A histidine sits among the leucines and methionines of a helical patch on a GntR family transcriptional regulator from Nosocomiicoccus. That patch and its neighboring loops are the site for an 88-residue minibinder. Every structure and binding effect here is a computed estimate that only experiments could confirm.

The target sequence, possibly one domain of the protein: MFDLRFSKDTPIYEQLIDHIKEMIIKQVLLPDEKMPSVRALAGQLTISPNTIQKAYGELEQQGYIYSIPGKGSYVQEMADDTQNNQYIKELYGSFNRVVLELLHMNETKEDIKRAVDRCEV

The starting binder: PPSSSPPPALEAFFKLRRRLREFRKKKNKDGDDEDADDMDDDDAMALLNELGKEAGVDADEYLKALKNGDASEASAISQKLMDYIDSL

A model of the two together, with the target as the first chain:
Amino acid sequence: MFDLRFSKDTPIYEQLIDHIKEMIIKQVLLPDEKMPSVRALAGQLTISPNTIQKAYGELEQQGYIYSIPGKGSYVQEMADDTQNNQYIKELYGSFNRVVLELLHMNETKEDIKRAVDRCEV
Amino acid sequence: PPSSSPPPALEAFFKLRRRLREFRKKKNKDGDDEDADDMDDDDAMALLNELGKEAGVDADEYLKALKNGDASEASAISQKLMDYIDSL
């Protein structure tokens, strides 16, 4: 748990996009909830307005938020599970890669299954 | 796909904004106006200052902690505010 700042290895706008997606999926941000204005978020997090605009633009293009002229940006209700299903599919892809690496390191499937059993929500 | 959860201070920032919106909606029990729930940033700041005074929390210190990237201080202050709001 470091400061609010972002990793140096990835563009800040990509990290912001990923964090906002996670908060929407985890319902930290609820459908039709108003997003902070670009100016407010930039000032409050000390991030350039252009970076916030780029992140919000990408989120809107992907369907995670929507804009109402003169009012701002809002969290998009997931109209179906298509975006959730795609996100879950991507998660399983990453999971499979990690599992394959563990198997190549001579970990057994049984040990990997036990690791899954130990995960708690 | 993300490898970790969002930073705790960032989550707390957004959760606090939702609690402020919910609190304003609760005070406006006439509830017919969806725009009453659509709190802009100036309204959010005014409400934060008001509730901060009531909770004994300095809203300016919270905003300074956010600007300075002091995630521990920002998280602590936002949690105190959310606890106060939840107690009402």
């Amino acid at each position: 748990m470091f400061d609010l700042r972002f990793s140096k290895d990835t563009p800040i706008y990509e990290q912001l996009i990923d964090h906002i997606k996670e908060m929407i999926i985890k319902q930290v941000l609820l459908p039709d909830e108003k997003m902070p204005s670009v100016r407010a978020l930039a000032g409050q997090l000390t991030i350039s307005p252009n970076t916030i605009q780029k992140a919000y633009g990408e989120l809107e293009q992907q369907g995670y938020i929507y804009s109402i002229p003169g009012k701002g940006s809002y969290v998009q209700e997931m109209a179906d599970d298509t975006q959730n299903n795609q996100y879950i599919k991507e998660l399983y892809g990453s999971f499979n890669r990690v599992v394959l690496e563990l198997l190549h390191m001579n970990e057994t499937k049984e040990d990997i299954k036990r690791a899954v059993d130990r995960c708690e929500v | 796909p993300p490898s970790s959860s969002p930073p705790p201070a960032l989550e707390a920032f957004f959760k606090l904004r939702r609690r402020l919106r919910e609190f304003r909606k609760k005070k406006n029990k006439d509830g017919d106006d969806e725009d009453a729930d659509d709190m802009d940033d100036d309204d959010a700041m005014a409400l934060l200052n008001e509730l901060g005074k009531e909770a004994g929390v300095d809203a300016d210190e919270y905003l300074k902690a956010l600007k300075n990237g002091d995630a521990s201080e920002a998280s602590a202050i936002s949690q105190k505010l959310m606890d106060y709001i939840d107690s009402l």

The binder lays its first helix across target His19, Met23 and Pro36, while its second and third helices reach target Ser37 and Gln44. Each mutant is built from the current lead and compared with it, beginning with this starting design.

Problem: Is F14N/D40L worth making?

Solution: Probably not; binding is predicted to fall sharply. Binder Phe14 rests against target Met23, Leu29 and Pro36, a greasy patch that a small, polar asparagine would cover poorly. Binder Asp40 only grazes target Lys34. The mutant has no reliable pose, so losing the ring is the likely cause, though unproven.

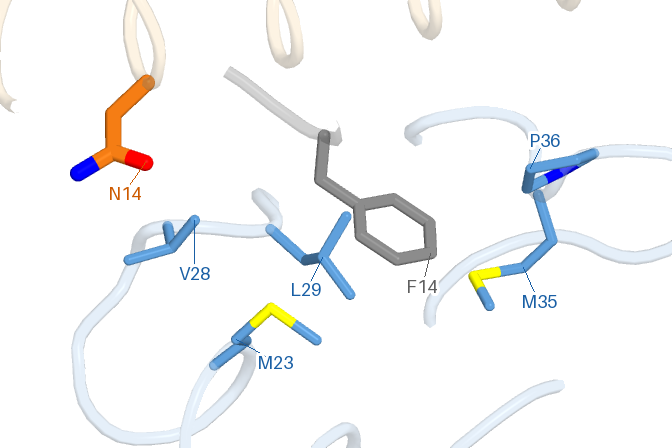
F14N laid onto the earlier pose near target Met23, Leu29 and Pro36, with the old side chain gray, the new one orange and target residues blue. These views use one predicted model apiece and draw its polar contacts as dashes; the text follows the consensus of the predictions, so the two can differ.

Problem: Is P7G/E11V/D38P neutral as far as binding goes?

Solution: No, it is predicted to be detrimental. In the lead, Pro7 touches target His19, Glu11 forms a salt bridge with target Lys26, and Asp38 hydrogen-bonds to target Tyr74. The replacements cannot make either polar link, and glycine adds flexibility. With no dependable pose, the blame cannot be divided.

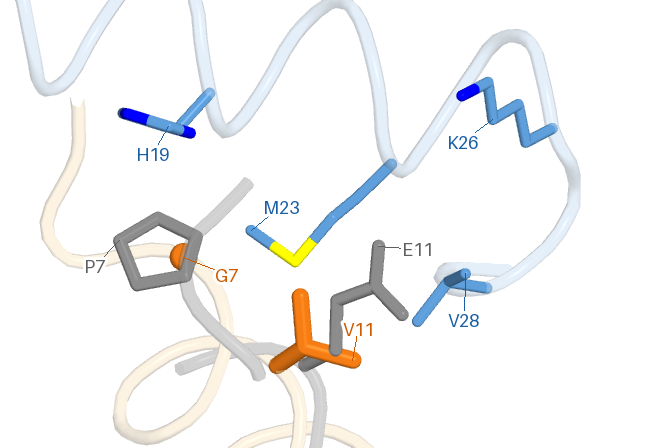
E11V and P7G near target His19, Met23 and Lys26.

Problem: What happens to binding with R18M/D35K?

Solution: Predicted binding decreases, and the pose becomes uncertain. Binder Arg18 hydrogen-bonds to the backbone of target Gln27 and Val28 and lies against Leu30 and Glu33. Methionine is long too, but has no side-chain donors for those bonds. That probably matters more than replacing binder Asp35, which just skims target Lys71.

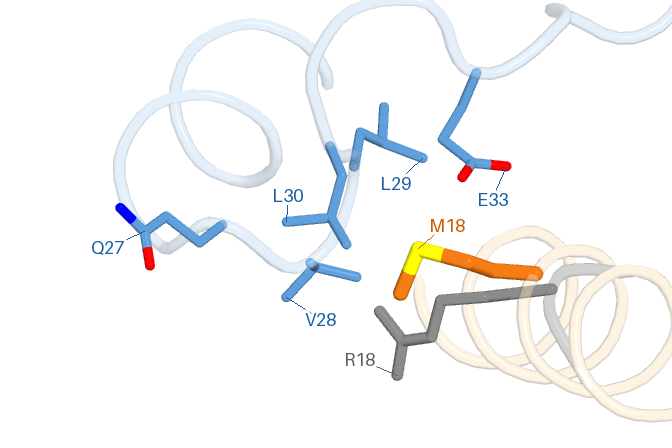
R18M beside target Gln27, Val28, Leu30 and Glu33.

Problem: Should E11N/R17A/D40V go into affinity maturation?

Solution: No; it is predicted to undermine binding badly. Asparagine lacks the charge that pairs binder Glu11 with target Lys26, and alanine lacks the reach that lays binder Arg17 against target Pro36. Binder Asp40 has little contact to lose. No credible pose emerges to tell these effects apart.

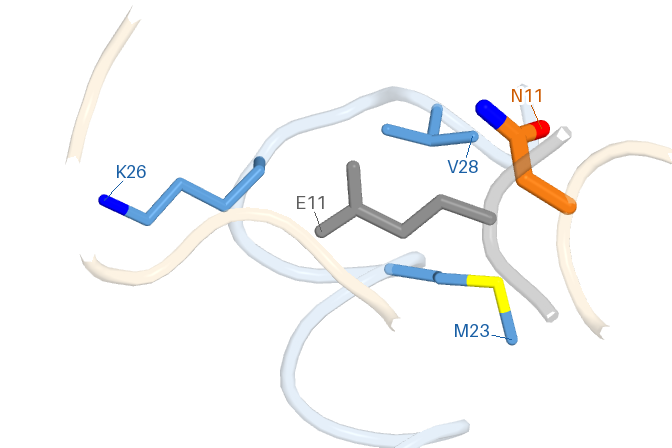
E11N near target Met23, Lys26 and Val28.

Problem: Would P1L/P7H/A9L be worthwhile?

Solution: Probably, yes. A gain in binding is predicted, and this becomes the current lead. Binder Ala9 hardly reaches the target, whereas Leu9 meets target Arg5 and Leu45. Binder His7 keeps proline's contact with target His19 and adds hydrogen bonds to it and to the Arg5 backbone. Binder residue 1 moves from target Glu90 to Val98. The added nonpolar coverage and hydrogen bonding plausibly outweigh the loss of binder Glu11's salt bridge.

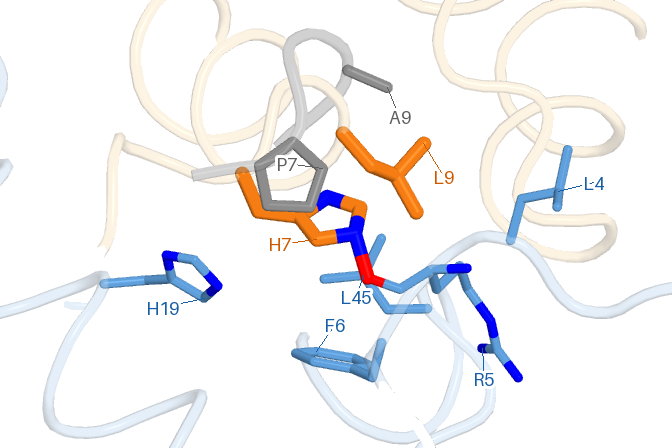
P7H and A9L near target Arg5, His19 and Leu45.

Problem: Does L9F/D38L leave binding unchanged?

Solution: No, a large loss is predicted, with no trustworthy pose. A rigid phenyl ring may not fit where binder Leu9 meets target Arg5 and Leu45. Leucine also cannot make binder Asp38's hydrogen bond to target Tyr74, so either change could be responsible.

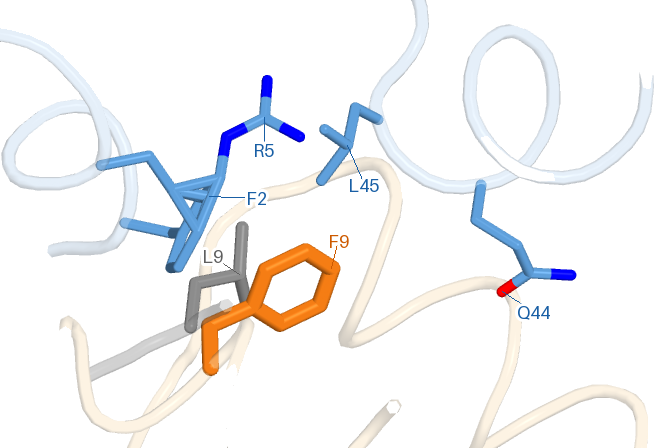
L9F near target Arg5, Gln44 and Leu45.

Problem: Suppose we introduce S5I/E11V. How does binding respond?

Solution: Predicted binding increases, giving a new current lead with a shifted pose. Binder Ser5 offers just a backbone hydrogen bond to target Glu22. Ile5 instead nestles against target Ile12, Leu16 and His19, while its backbone bonds to Gln15 and His19, apparently anchoring the binder's N-terminal loop. Binder Val11 contacts target Met23, which Glu11 only brushed. E11V also appeared in an earlier losing mutant, but here it has different companions and no salt bridge left to break.

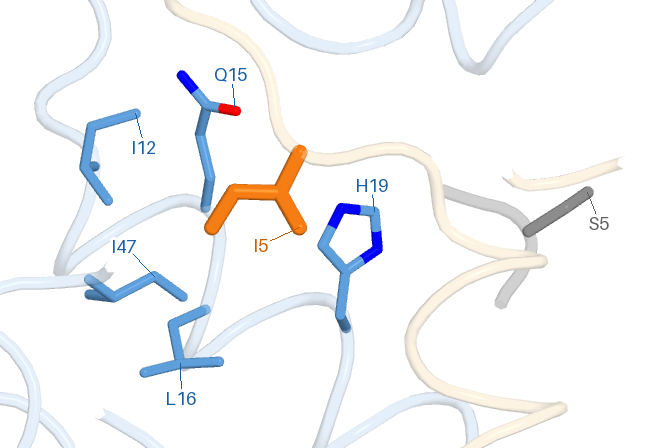
S5I near target Ile12, Gln15, Leu16 and His19, with the old binder laid onto the new pose.

Problem: Does S4K/I5Q/K67G belong in a maturation round?

Solution: No; the prediction is weaker binding. Binder Gln5 leaves isoleucine's site around target Ile12 and Leu16 and hydrogen-bonds to Lys26. Binder Lys4, replacing a serine with little contact, meets target Glu22 and Lys26. Binder Gly67 loses the backbone bond to target Gln44. The new polar contacts seem a poor trade for the hydrophobic anchor.

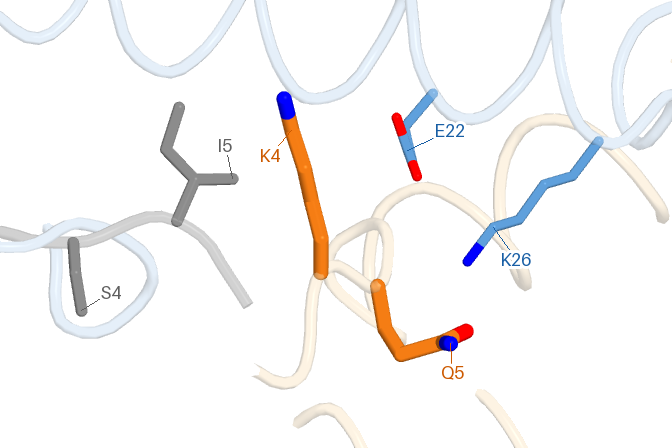
I5Q and S4K near target Glu22 and Lys26, with the old binder laid onto the new pose.

Problem: Is there anything to gain from L9Q/L10N/R18E?

Solution: Probably not; predicted binding drops steeply and the pose is unreliable. Binder Leu9 covers target Leu45, and binder Leu10 covers target Leu16, His19 and Met23, surfaces ill suited to polar amides. Binder Arg18 now has a salt bridge with target Glu33, which glutamate would likely repel.

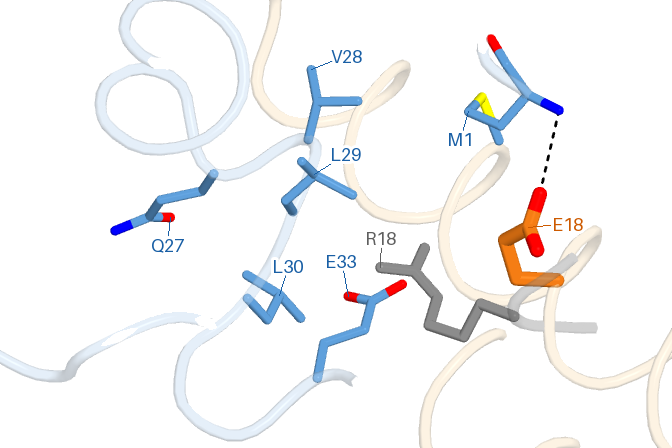
R18E near target Val28, Leu30 and Glu33.

Problem: Is S4Q/I5T/D41E a neutral set of changes?

Solution: No, the model finds it detrimental, and the pose shifts. Binder Thr5 is branched like isoleucine but smaller and polar, and it scarcely reaches target His19 and Glu22. The longer binder Glu41 loses aspartate's hydrogen bond to target Ser37 and its contact with Ala40. A new backbone bond from binder Gln4 to target Lys26 apparently cannot compensate.

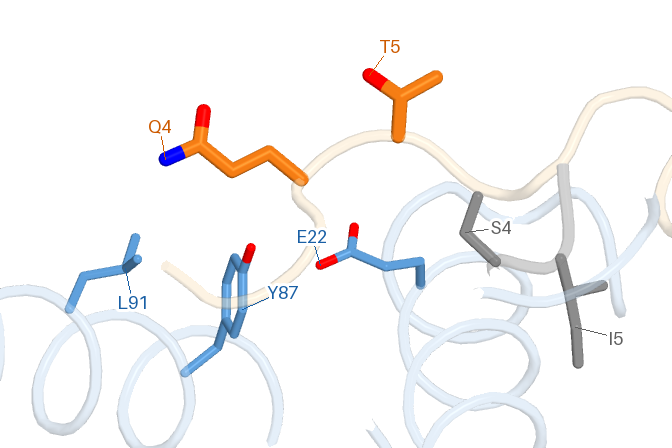
I5T and S4Q with target Glu22, Tyr87 and Leu91, the old binder laid onto the new pose.

Problem: What does F13S/R21V/L63K do to binding?

Solution: Binding is expected to decrease greatly. Binder Phe13 spans target Pro36, Leu41 and Gln44, while serine offers only a hydrogen bond to Gln44. Binder Val21 loses arginine's bond to the target Lys34 backbone, and binder Lys63 loses leucine's faint touch on target Gln44. Uncovering the nonpolar patch is probably much of the cost.

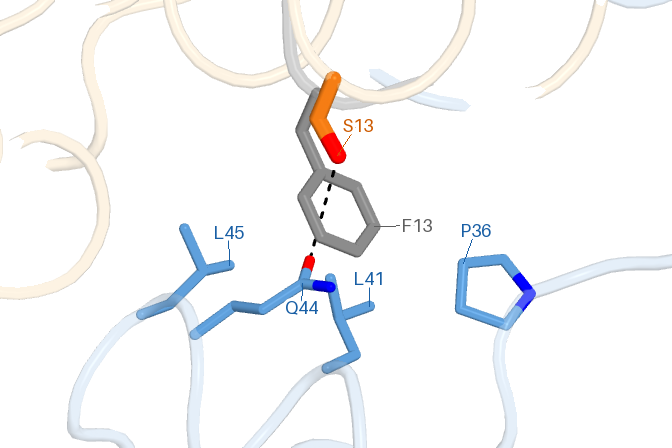
F13S beside target Pro36, Leu41 and Gln44.

Problem: Should H7G/D30E be taken into affinity maturation?

Solution: It is optional; predicted binding is about the same, and the lead stays. Binder His7 hydrogen-bonds to target His19 and touches Glu22 and Met23, while glycine only brushes His19. Binder residue 30 has no lasting contact either way. The histidine seems to contribute less to this lead than its contacts suggest.

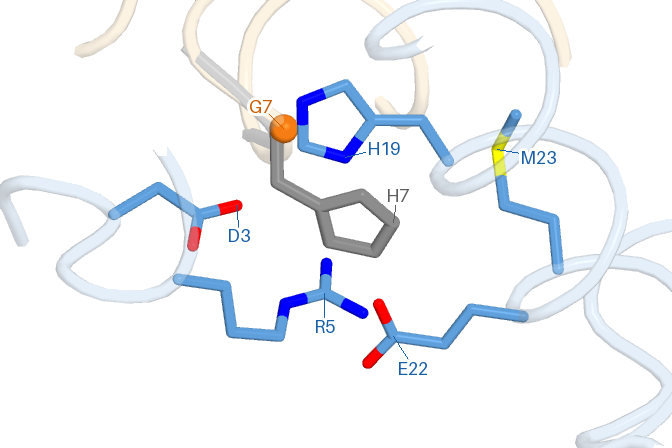
H7G near target His19, Glu22 and Met23.

Problem: Is L1S/D37E/K67R worth a try?

Solution: Probably, yes; binding is predicted to improve, and this becomes the current lead. Binder Arg67 keeps lysine's backbone bond to target Gln44, binder residue 1 stays clear of the target, and binder Glu37 gives up a backbone bond to target Lys34. These contacts do not explain the gain. Elsewhere, binder Arg17 and Asp41 add bonds to the backbone of target Met35 and Ser37, respectively, which may help.

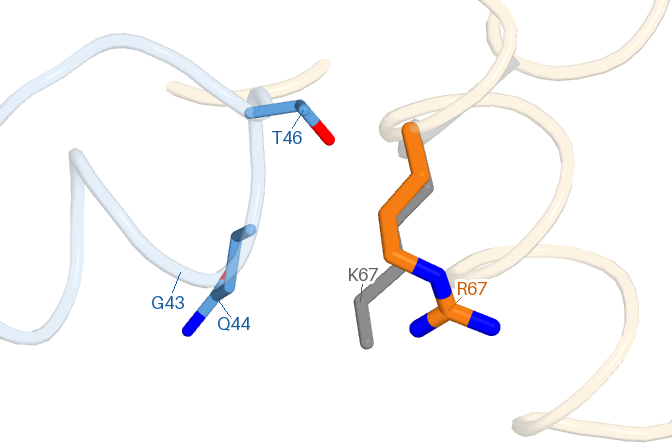
K67R near target Gly43, Gln44 and Thr46.

Problem: Is H7G/F13L/Y62F neutral for binding?

Solution: Yes, roughly neutral by prediction, so the lead is kept. Binder Gly7 again gives up the hydrogen bond to target His19. Binder Leu13 still meets target Gln44 but loses Pro36 and Leu41, and binder residue 62 stays off the interface. Leucine may preserve enough nonpolar bulk, or new contacts from binder Pro2 and Ile5 to target Ile47 may offset the losses.

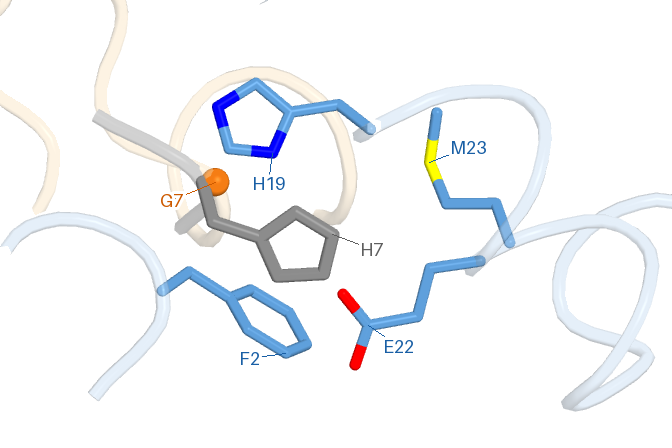
H7G near target Phe2, His19 and Glu22.

Problem: Where does F13Y/F14L/K15N take binding?

Solution: Far down, according to the prediction, with no convincing pose. Tyrosine adds a hydroxyl where binder Phe13 meets target Pro36 and Leu41. Leucine may underfill binder Phe14's site among target Met23, Leu29, Met35 and Pro36, and asparagine shortens binder Lys15's reach toward target Val28. Even conservative changes can be costly together.

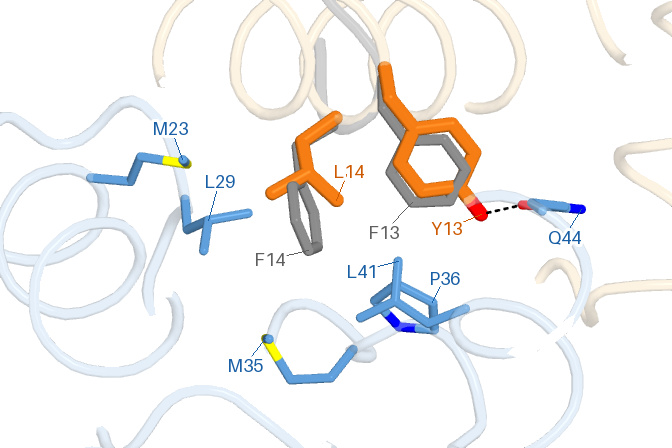
F14L and F13Y near target Met23, Leu29, Pro36 and Leu41.

Problem: Is P6G/L9R/F13A a candidate for maturation?

Solution: No; it is predicted to weaken binding severely and leaves the pose in doubt. Arginine puts a charge where binder Leu9 meets target Leu45, and alanine strips away the binder ring covering target Pro36 and Leu41. Binder Pro6 only grazes target His19, although glycine could loosen that loop.

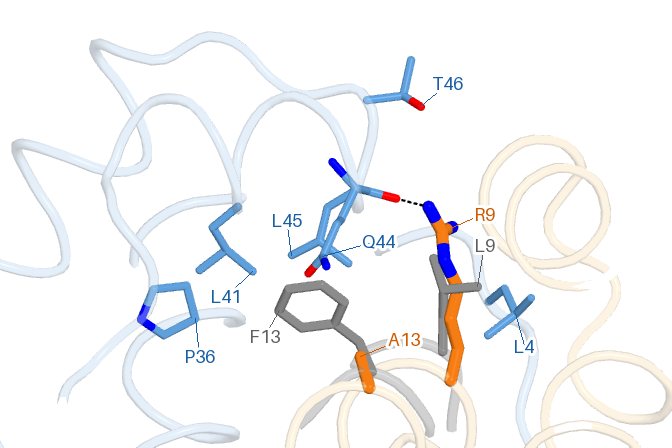
L9R and F13A near target Pro36, Leu41 and Leu45.

Problem: Would F14Y/R17I/D38N pay off?

Solution: Probably not; a steep fall in binding is predicted. Binder Tyr14 keeps phenylalanine's contacts and even adds a hydrogen bond to target Tyr56. However, binder Ile17 loses arginine's bonds to the target Lys34 and Met35 backbone and hardly reaches Pro36. Binder Asn38 bonds to target Lys34 instead of Tyr74. The loss could come from these polar links or from burying the hydroxyl.

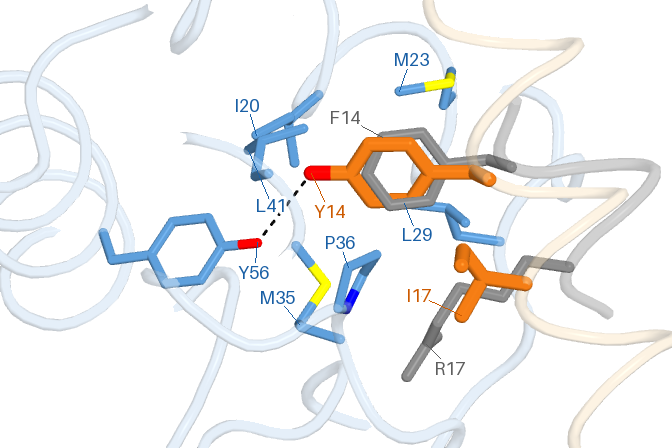
F14Y and R17I near target Met23, Met35, Pro36 and Tyr56.

Problem: Is L10I/L63I a neutral swap?

Solution: No, it is computed to be detrimental. Binder Ile10 retains target His19 and Met23 and adds Leu45, while binder Ile63 still meets target Gln44. Yet binder Arg17 and Asp41 lose their bonds to the target backbone. Isoleucine branches closer to the main chain than leucine, which may subtly reseat the helices.

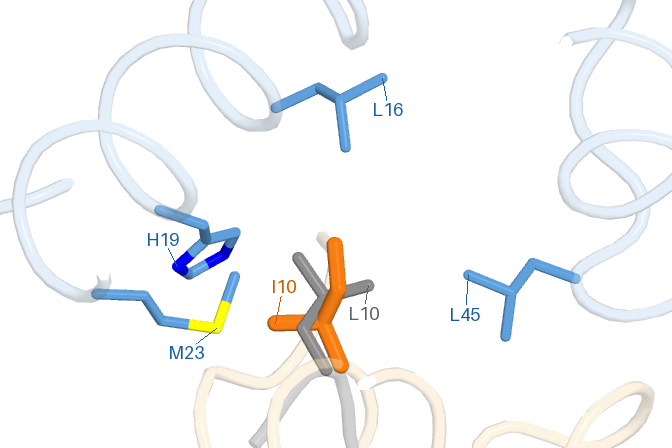
L10I near target His19, Met23 and Leu45.

Problem: What happens to binding if P6L/H7G is introduced?

Solution: Predicted binding decreases, and the pose shifts. Binder Leu6 reaches target Gln15, Leu16 and His19, where proline only skimmed His19, and binder Gly7 loses histidine's hydrogen bond. Meanwhile binder Ile5 loses target Ile12 and both its backbone bonds. Since H7G was tolerated in two other mutants, the likelier explanation is that leucine displaces this anchor.

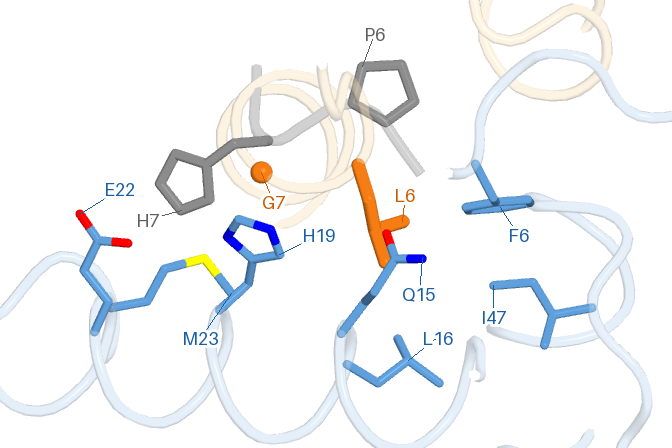
P6L and H7G near target Gln15, Leu16 and His19.

The best design overall is the lead that emerged from L1S/D37E/K67R. It carries P1S/S5I/P7H/A9L/E11V/D37E/K67R relative to the start, is predicted to bind far better, and has a confidently modelled interface.

Its sequence: SPSSIPHPLLVAFFKLRRRLREFRKKKNKDGDDEDAEDMDDDDAMALLNELGKEAGVDADEYLKALRNGDASEASAISQKLMDYIDSL

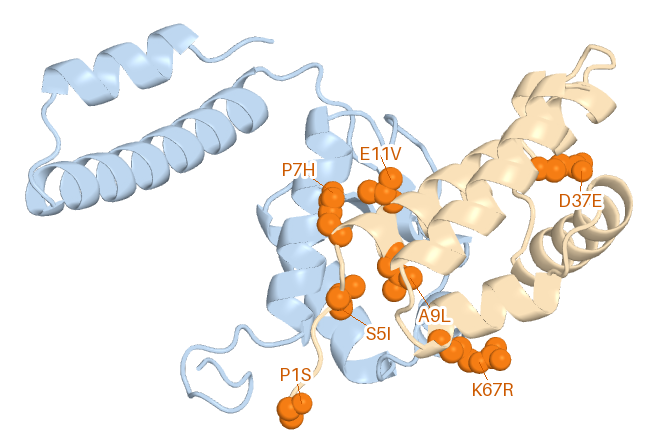
The final complex, with the target pale blue, the binder pale orange and side chains that differ from the start shown as orange spheres.

What does this target want? Because changes always came in groups, preferences at single positions remain inferences. The predictions favor a hydrophobic stripe on the binder: Ile5 against target Ile12 and His19, Leu9 against Leu45, Leu10 and Val11 against Met23, Phe13 over Pro36 and Leu41, and Phe14 among Met23, Leu29, Met35 and Pro36. Leucine appears tolerable at binder position 13, and histidine seems dispensable at position 7.

Around that stripe, they favor polar groups with the right reach. Binder Arg17 and Arg18 donate hydrogen bonds to the target's loop backbone, with Arg18 also pairing with target Glu33. Binder Asp38 and Asp41 engage target Tyr74 and Ser37, and binder residue 67 holds target Gln44 through its backbone.

The predictions argue against polar or tiny side chains in the stripe, an acid facing target Glu33, and a bulky residue at binder position 6 that competes with Ile5. They also suggest caution with look-alike replacements at binder positions 10 and 14, where keeping the contacts does not guarantee keeping the predicted binding.